# Reading substitutions in a minibinder against glutathione S-transferase

The binder covers a stretch near the C-terminus of a glutathione S-transferase from Gammaproteobacteria: a largely hydrophobic β-strand and the loops on either side. Such a surface offers backbone groups for strand pairing and aliphatic side chains to pack against.

Target sequence: MQKPLLIIGNRNYSSWSLRAWLLLKAFNVDFDEQLVELFHPSARPTLEAHSPTGKVPILVYGEDNNKVTVWDTLAIAMHVNEYFTDIDIWTGIDKSNAEKRHNSQSRINSAYCQSIVAEMHSGLTGIRNEMPMNIRATAKIQPSSACLADITRIEDIFADCLKNCSADSFLFGDFTAADVFFAPVVLRLQTYADTSNITLQPLTKQYCQTMLNHPHIQAWQQSALTETRTIEEDEAGEILSVVGVLANK

Starting binder, 64 residues: MSEREKRLLELQEQVLEVLRDIYPEDEAEVLEQISDDTQIARAGDKIFKSEVSEDGIYKFIRIR

A model of the two together, with the target as the first chain:
């Protein structure tokens, strides 16, 4: 396969870009990335040149009549799993291990993984709307009942996945697309939960710490700290702290 | 002016640029230089303690 280009938006804010980027990194796909600063005047023409929706993320590879474009984060995950990975993203199992891949438990786990990925992709709009990703900040919000219900649902998912796991486990033991799709939730909770007096279950806190210790998530956060532009619509709540990197002296 | 004073004035302007970016509708002002790496600054009615690490990472903490 030709080396793909992943087109992403501002790392501080774009949860959908994080999901696509983290998927490619975690499953060892070699790719180039292009950052498009959202709300810059050039952003819309750039994105529309690649995708009919004009939205990030966008995965592009090939040339001329053989060019392939994939838009939408879930479509990217399915396409990458089919054509670009040696590891099955739904189970974390090497695709060459036929015995392990074909057992009943792997099928059950794969079905559950896909189901919660789809649930996170299509729903949980309370937390998505009220706790926009803002990696550089901590902030205080007044969460609605819908946001709190979403957090409860997410915590139930984490508890169900983790109830028999060791302290440093990902949702299915091995790293899967479930961890990818819930990674932005970890970062949202980091920005808003303590500062908004939202009490999280012990397993949720443990999982969040495991994910925050992940080298690729740390790398994404470090890159986000170098971004200076703010998107006012995504500066939710009362900002209590901001971290970043000063421009060169 | 000394090189130290020059660096502090440069740091103060960088702090103000960050605050103006975060709070574009508020006036920003450095109120006090506490140490070489720490200032008190405002954006409108909001008061922040600004800390800068040796590797150029800043942290603004709201104190009022």
């Amino acid at each position: 396969m030709q080396k793909p280009l992943l087109i992403i938006g501002n790392r501080n804010y774009s949860s959908w870009s994080l999901r696509a980027w983290l998927l490619l990194k975690a499953f060892n796909v070699d790719f180039d990335e292009q950052l498009v600063e959202l709300f810059h005047p050039s952003a819309r023409p750039t994105l529309e040149a690649h995708s009919p929706t004009g939205k990030v993320p966008i995965l592009v590879y090939g040339e001329d009549n053989n060019k392939v474009t994939v838009w939408d984060t879930l479509a990217i995950a399915m396409h990458v799993n089919e054509y670009f990975t040696d590891i099955d993203i739904w189970t974390g199992i090497d695709k060459s291990n036929a015995e392990k891949r074909h057992n009943s438990q792997s099928r059950i786990n794969s079905a559950y993984c896909q189901s919660i990925v789809a649930e996170m992709h299509s729903g949980l709009t309370g937390i998505r709307n009220e706790m926009p990703m803002n990696i550089r900040a901590t902030a205080k919000i007044q969460p609605s009942s819908a946001c709190l219900a979403d957090i409860t649902r997410i915590e139930d998912i984490f508890a169900d996945c983790l109830k028999n796991c060791s302290a440093d486990s990902f949702l299915f033991g091995d790293f899967t697309a479930a961890d990818v799709f819930f990674a932005p939730v970890v970062l949202r909770l980091q920005t808003y939960a303590d500062t908004s007096n939202i009490t999280l279950q012990p397993l949720t806190k443990q999982y969040c710490q495991t994910m925050l210790n992940h080298p690729h998530i740390q790398a994404w956060q470090q890159s986000a700290l170098t971004e200076t532009r703010t998107i006012e619509e995504d500066e939710a709540g009362e900002i209590l702290s901001v971290v970043g990197v000063l421009a060169n002296k | 002016m000394s090189e130290r004073e020059k660096r502090l004035l440069e740091l103060q302007e960088q702090v103000l640029e960050v605050l103006r970016d975060i709070y574009p509708e508020d006036e920003a002002e450095v109120l006090e230089q506490i140490s070489d790496d720490t200032q008190i600054a405002r954006a409108g009615d909001k008061i922040f303690k600004s800390e800068v690490s040796e590797d150029g990472i800043y942290k603004f903490i709201r104190i009022r």

The binder's fourth strand pairs with this stretch, with backbone hydrogen bonds from G56, Y58, F60 and R62 to target L246, G244, V242 and L240, respectively. Its first helix lies alongside. All structures and binding outcomes here are computed predictions, and none comes from an experiment.

## Trial 1: L11→V + F48→L + G56→L

Predicted binding is greatly reduced by L11→V + F48→L + G56→L. In the starting design, binder G56 hydrogen-bonds to target L246, which L11 only grazes, and F48 has no consistent contact. The variant cannot be placed reliably. Leucine may crowd a strand position where glycine fits, though the other substitutions could contribute.

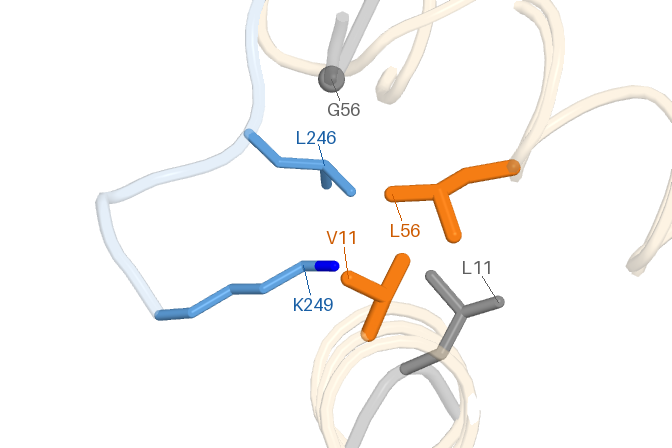
G56→L and L11→V overlaid on the earlier pose near target L246 and K249, with old side chains gray, new ones orange and target residues blue. The close-ups each come from a single predicted structure, whose polar contacts are dashed; the description keeps to bonds found in a majority of the models.

## Trial 2: D21→H + Y58→M

With D21→H + Y58→M, predicted binding is essentially unchanged, and the starting design remains the running best. Methionine keeps the backbone bond to target G244 but loses tyrosine's packing along V242 to L246. Binder position 21 trades target T228 and T230 for T226.

The pose shifts: binder V18 meets target G244 and L246, and binder P24 meets R229, while binder V52 and G56 let go of L246. The new contacts may offset the lost ones.

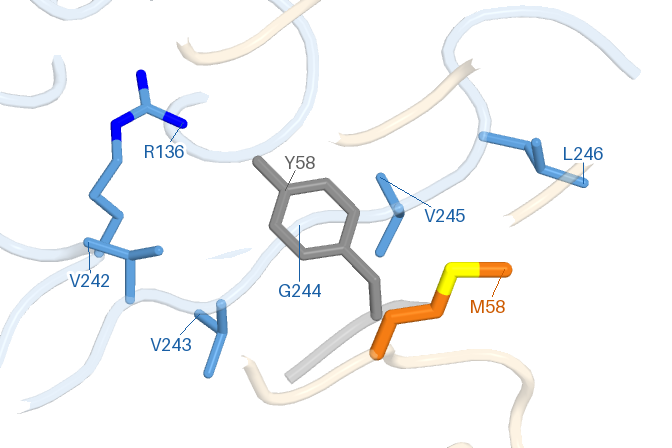
Y58→M beside target R136 and V242 to L246.

## Trial 3: Q14→N + K59→S + F60→Y

The combination Q14→N + K59→S + F60→Y is computed to be strongly unfavorable. Beforehand, binder Q14 rests on target L246, K59 lies against V243, and F60 pairs with V242. Shorter side chains at 14 and 59 might give up that packing, but there is no dependable pose to check.

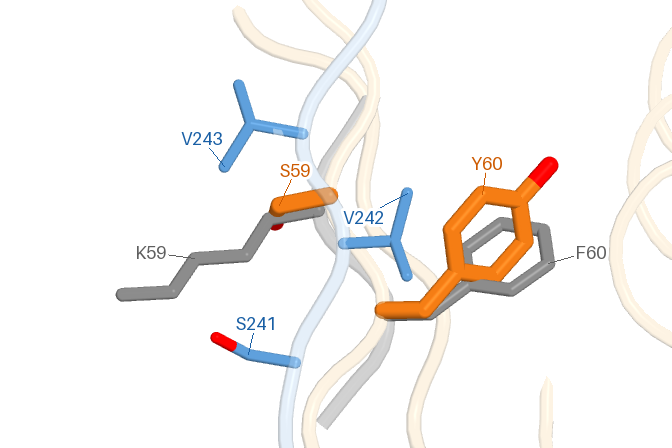
F60→Y and K59→S near target S241, V242 and V243.

## Trial 4: I57→V + Y58→T

Predicted binding is reduced after I57→V + Y58→T. Binder I57 only brushes the target strand, whereas Y58 stretches across it from V242 to L246. The variant's placement is uncertain, but losing the ring's broad surface seems the likelier cause.

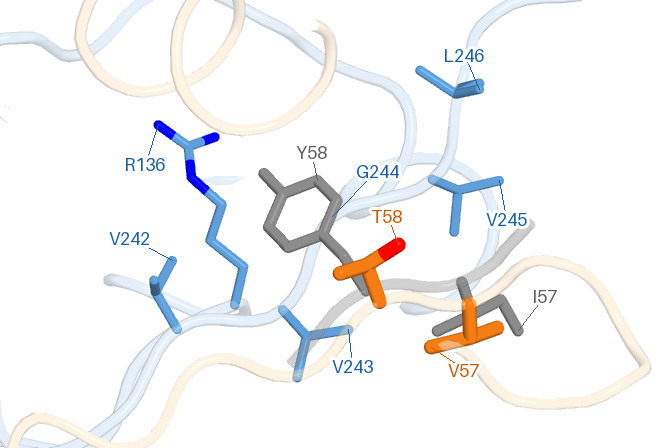
Y58→T and I57→V alongside target R136 and V242 to L246.

## Trial 5: F48→I + Y58→L

F48→I + Y58→L brings a large reduction in predicted binding, and no trustworthy pose emerges. Branched leucine may cover the target strand less well than a flat ring. Binder F48 has no regular target partner, so its replacement might act through the binder's own fold.

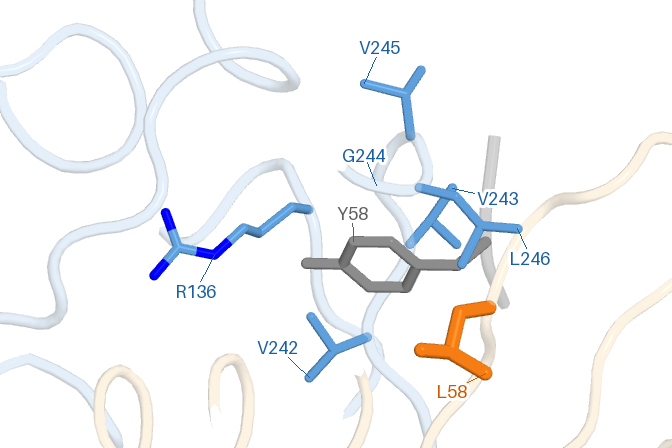
Y58→L with target R136 and V242 to L246.

## Trial 6: E17→Q + F60→L + R62→K

Predicted binding is greatly improved by E17→Q + F60→L + R62→K, and this becomes the running best. Binder L60 keeps the backbone bond to target V242 and now also packs against it. K62 preserves arginine's contacts with target L240 and adds packing and a salt bridge with E238. Binder L11 gains contact with target L246 as V52 loses it, and position 17 stays off the interface.

Leucine plausibly nests better beside the valine, while lysine presents its charge to the glutamate. This trial cannot divide the credit.

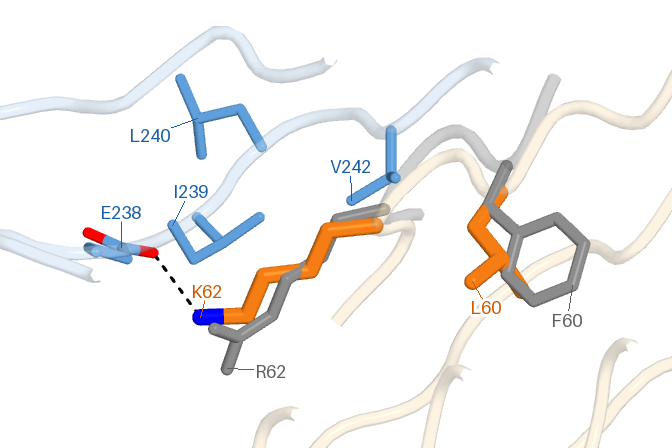
R62→K and F60→L near target E238, I239, L240 and V242.

## Trial 7: E51→Y + L60→F

E51→Y + L60→F is computed to be highly unfavorable. The restored phenylalanine keeps its backbone bond to target V242 but loses the packing. Binder L11 also stops packing against target L246, as does K62 against E238. Position 51 has no stable contact either way, which points toward leucine mattering at 60 without isolating it.

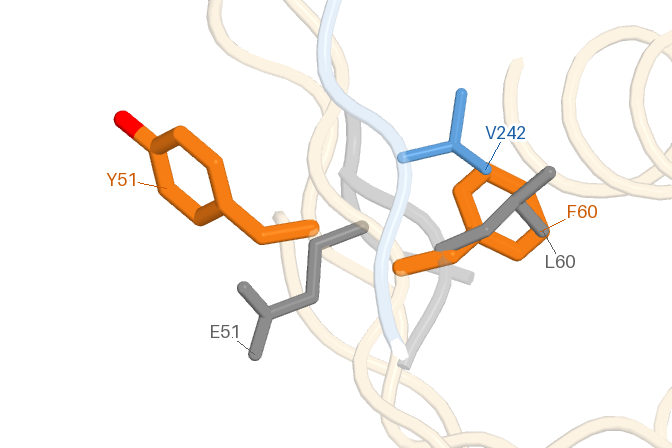
L60→F and E51→Y, shown with target V242.

## Trial 8: D21→Y + Y58→L

For D21→Y + Y58→L, predicted binding is sharply reduced. In the running best, binder D21 skims target T228 and T230, and Y58 covers the strand. The new contacts cannot be assigned, so extra bulk at the loop and lost strand coverage both remain possible causes.

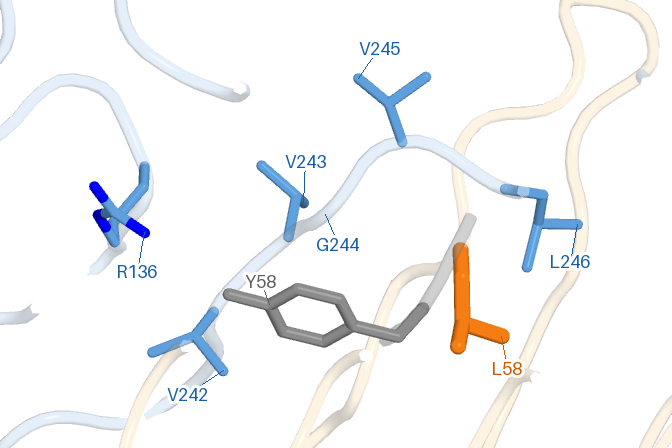
Y58→L next to target R136 and V242 to L246.

## Trial 9: R7→E + P24→N

The pair R7→E + P24→N is computed to be very unfavorable. Binder position 7 loses its contact with target N248, position 24 loses E232, and K62 no longer packs against E238. The flanking loops may therefore help hold the binder, although reversing a charge or removing a rigid proline could also disturb its fold.

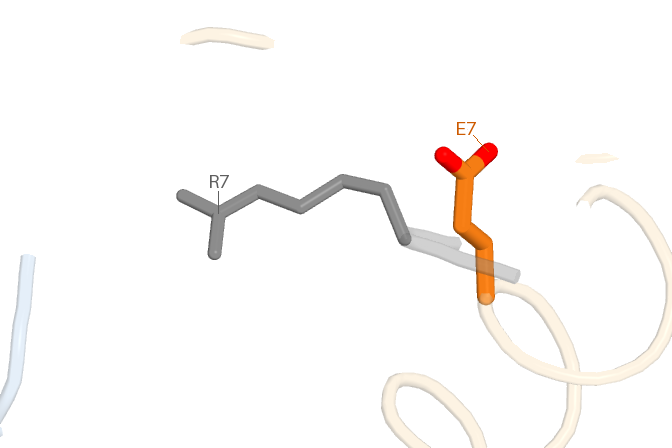
R7→E with the old binder overlaid on the new pose and no target residue near enough to draw.

## Trial 10: Q14→K + F48→Y

Q14→K + F48→Y reduces predicted binding. Binder K14 still lies against target L246, now joined by E10. Where F48 scarcely reaches target I239, Y48 hydrogen-bonds to its backbone, and binder I22 packs there too. However, binder Y58 and L60 both lose their packing on target V242, which may outweigh these additions.

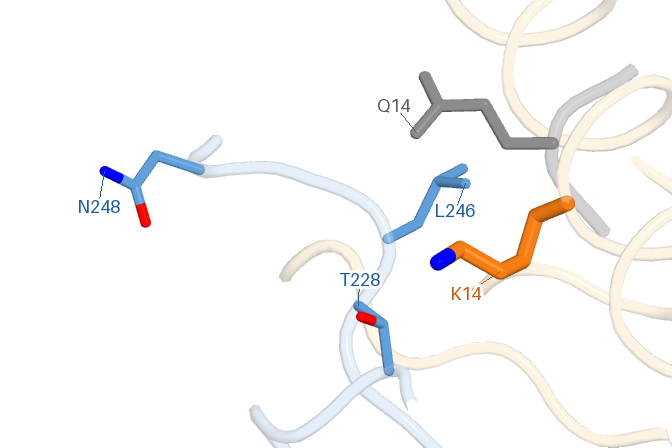
Q14→K near target T228, L246 and N248.

## Trial 11: R7→G + Y58→L

Predicted binding is much reduced with R7→G + Y58→L, and the binder's position is unresolved. The substitutions remove the side chain that meets target N248 and the ring that covers the strand. Glycine could also destabilize the binder's first helix.

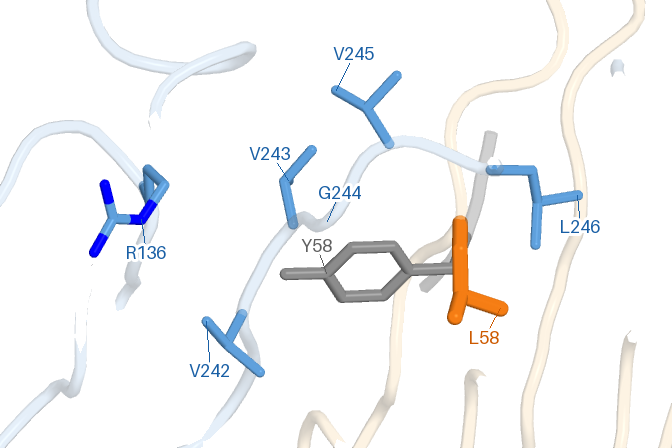
Y58→L shown against target R136 and V242 to L246.

## Trial 12: D55→A + Y58→N

D55→A + Y58→N is computed to be strongly unfavorable, with no reliable pose. Binder D55, in a loop, makes only glancing contact with target V245. Suspicion therefore falls mainly on asparagine, a small, polar replacement for a ring lying among the target's valines and leucine.

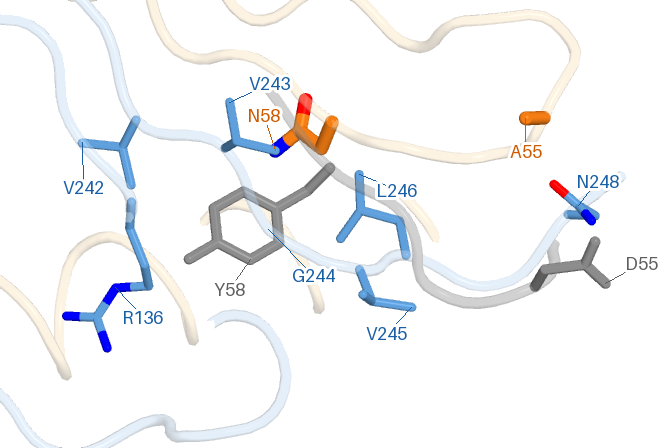
Y58→N and D55→A near target R136, V242 to L246, and N248.

## Trial 13: D21→N + I57→T

With D21→N + I57→T, predicted binding is improved, and both substitutions join the running best. Where binder D21 only skims the loop, N21 packs against target T230 and makes a backbone hydrogen bond to it. T57, like isoleucine, hardly reaches target G244 and V245. The contacts suggest that a neutral amide settles against this loop more easily than a carboxylate, though T57 may contribute.

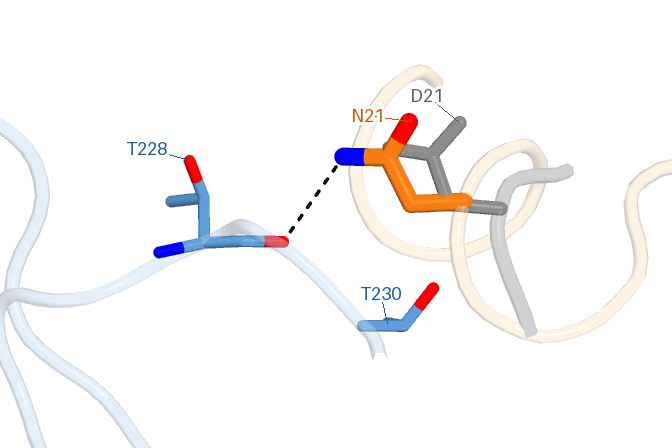
D21→N beside target T228 and T230.

## Trial 14: L9→K + Q14→S

L9→K + Q14→S is computed to be unfavorable. Binder position 9 stays off the interface. S14 retains contact with target L246 and adds a hydrogen bond to the A247 backbone, while binder E10 and V52 also reach L246. Yet Y58 loses its packing on target V242 and V243, and L60 on V242. As in trial 10, a new hydrogen bond apparently fails to repay lost strand packing.

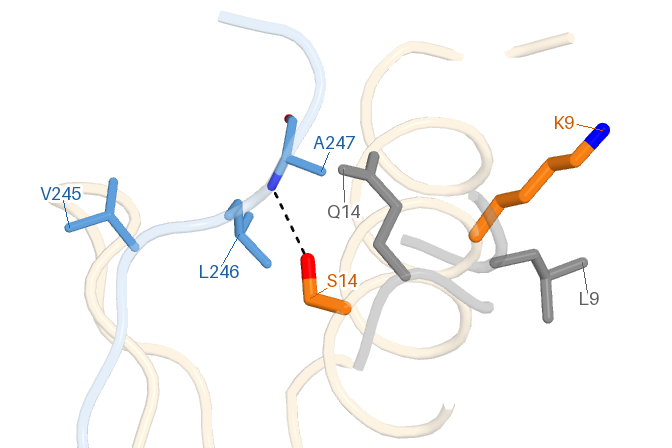
Q14→S and L9→K with target V245, L246 and A247.

## Trial 15: Q14→S + Q39→A + Y58→F

Predicted binding is greatly reduced by Q14→S + Q39→A + Y58→F. Binder S14 again contacts target L246 and A247, and position 39 has no lasting contact. F58 keeps the backbone bond and covers target G244 to L246, but no longer V242 or V243. Binder L60 also loses its V242 packing, although V18 gains some and K59 meets target S241.

Tyrosine's hydroxyl might help seat the ring, but similar losses accompany S14 in trial 14, so phenylalanine cannot be singled out.

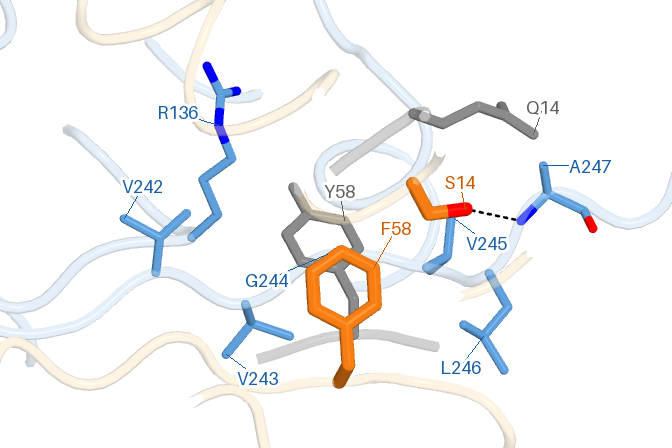
Y58→F and Q14→S near target R136 and V242 to A247.

## The final design and what the target favors

The overall best comes from trial 13 and carries E17→Q + D21→N + I57→T + F60→L + R62→K. Its predicted binding is greatly improved over the start, and its interface is modelled with confidence.

Final binder: MSEREKRLLELQEQVLQVLRNIYPEDEAEVLEQISDDTQIARAGDKIFKSEVSEDGTYKLIKIR

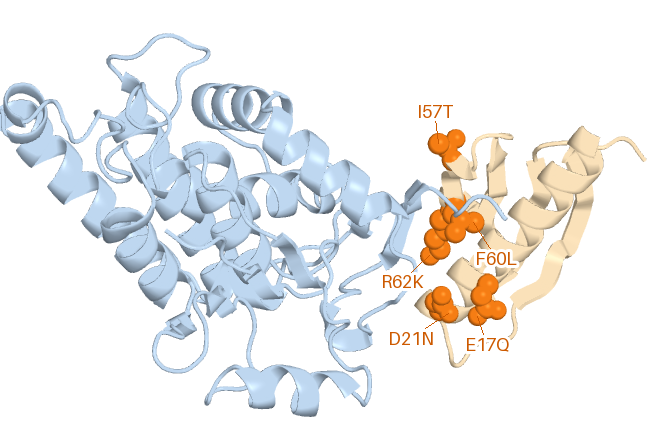
The final complex, with the target pale blue, the binder pale orange and side chains that differ from the start as orange spheres.

The predictions favor a binder strand whose positions 56, 58, 60 and 62 pair with the target backbone. They favor keeping glycine at 56 and tyrosine at 58, with leucine at 60 against target V242 and lysine at 62 beside E238. Binder K59 covers target V243. From the helix, neutral N21 meets target T230, I22 meets V242, L11 and Q14 cover L246, and R7 hydrogen-bonds to N248.

They disfavor variants that gain peripheral hydrogen bonds while losing the packing of binder positions 58 and 60 on target V242. Replacing Y58 is risky: only the methionine variant, with H21 and a shifted pose, holds level. Every variant altering R7 or Q14 also has reduced predicted binding. Since all substitutions come in combinations, these preferences for individual positions remain inferences.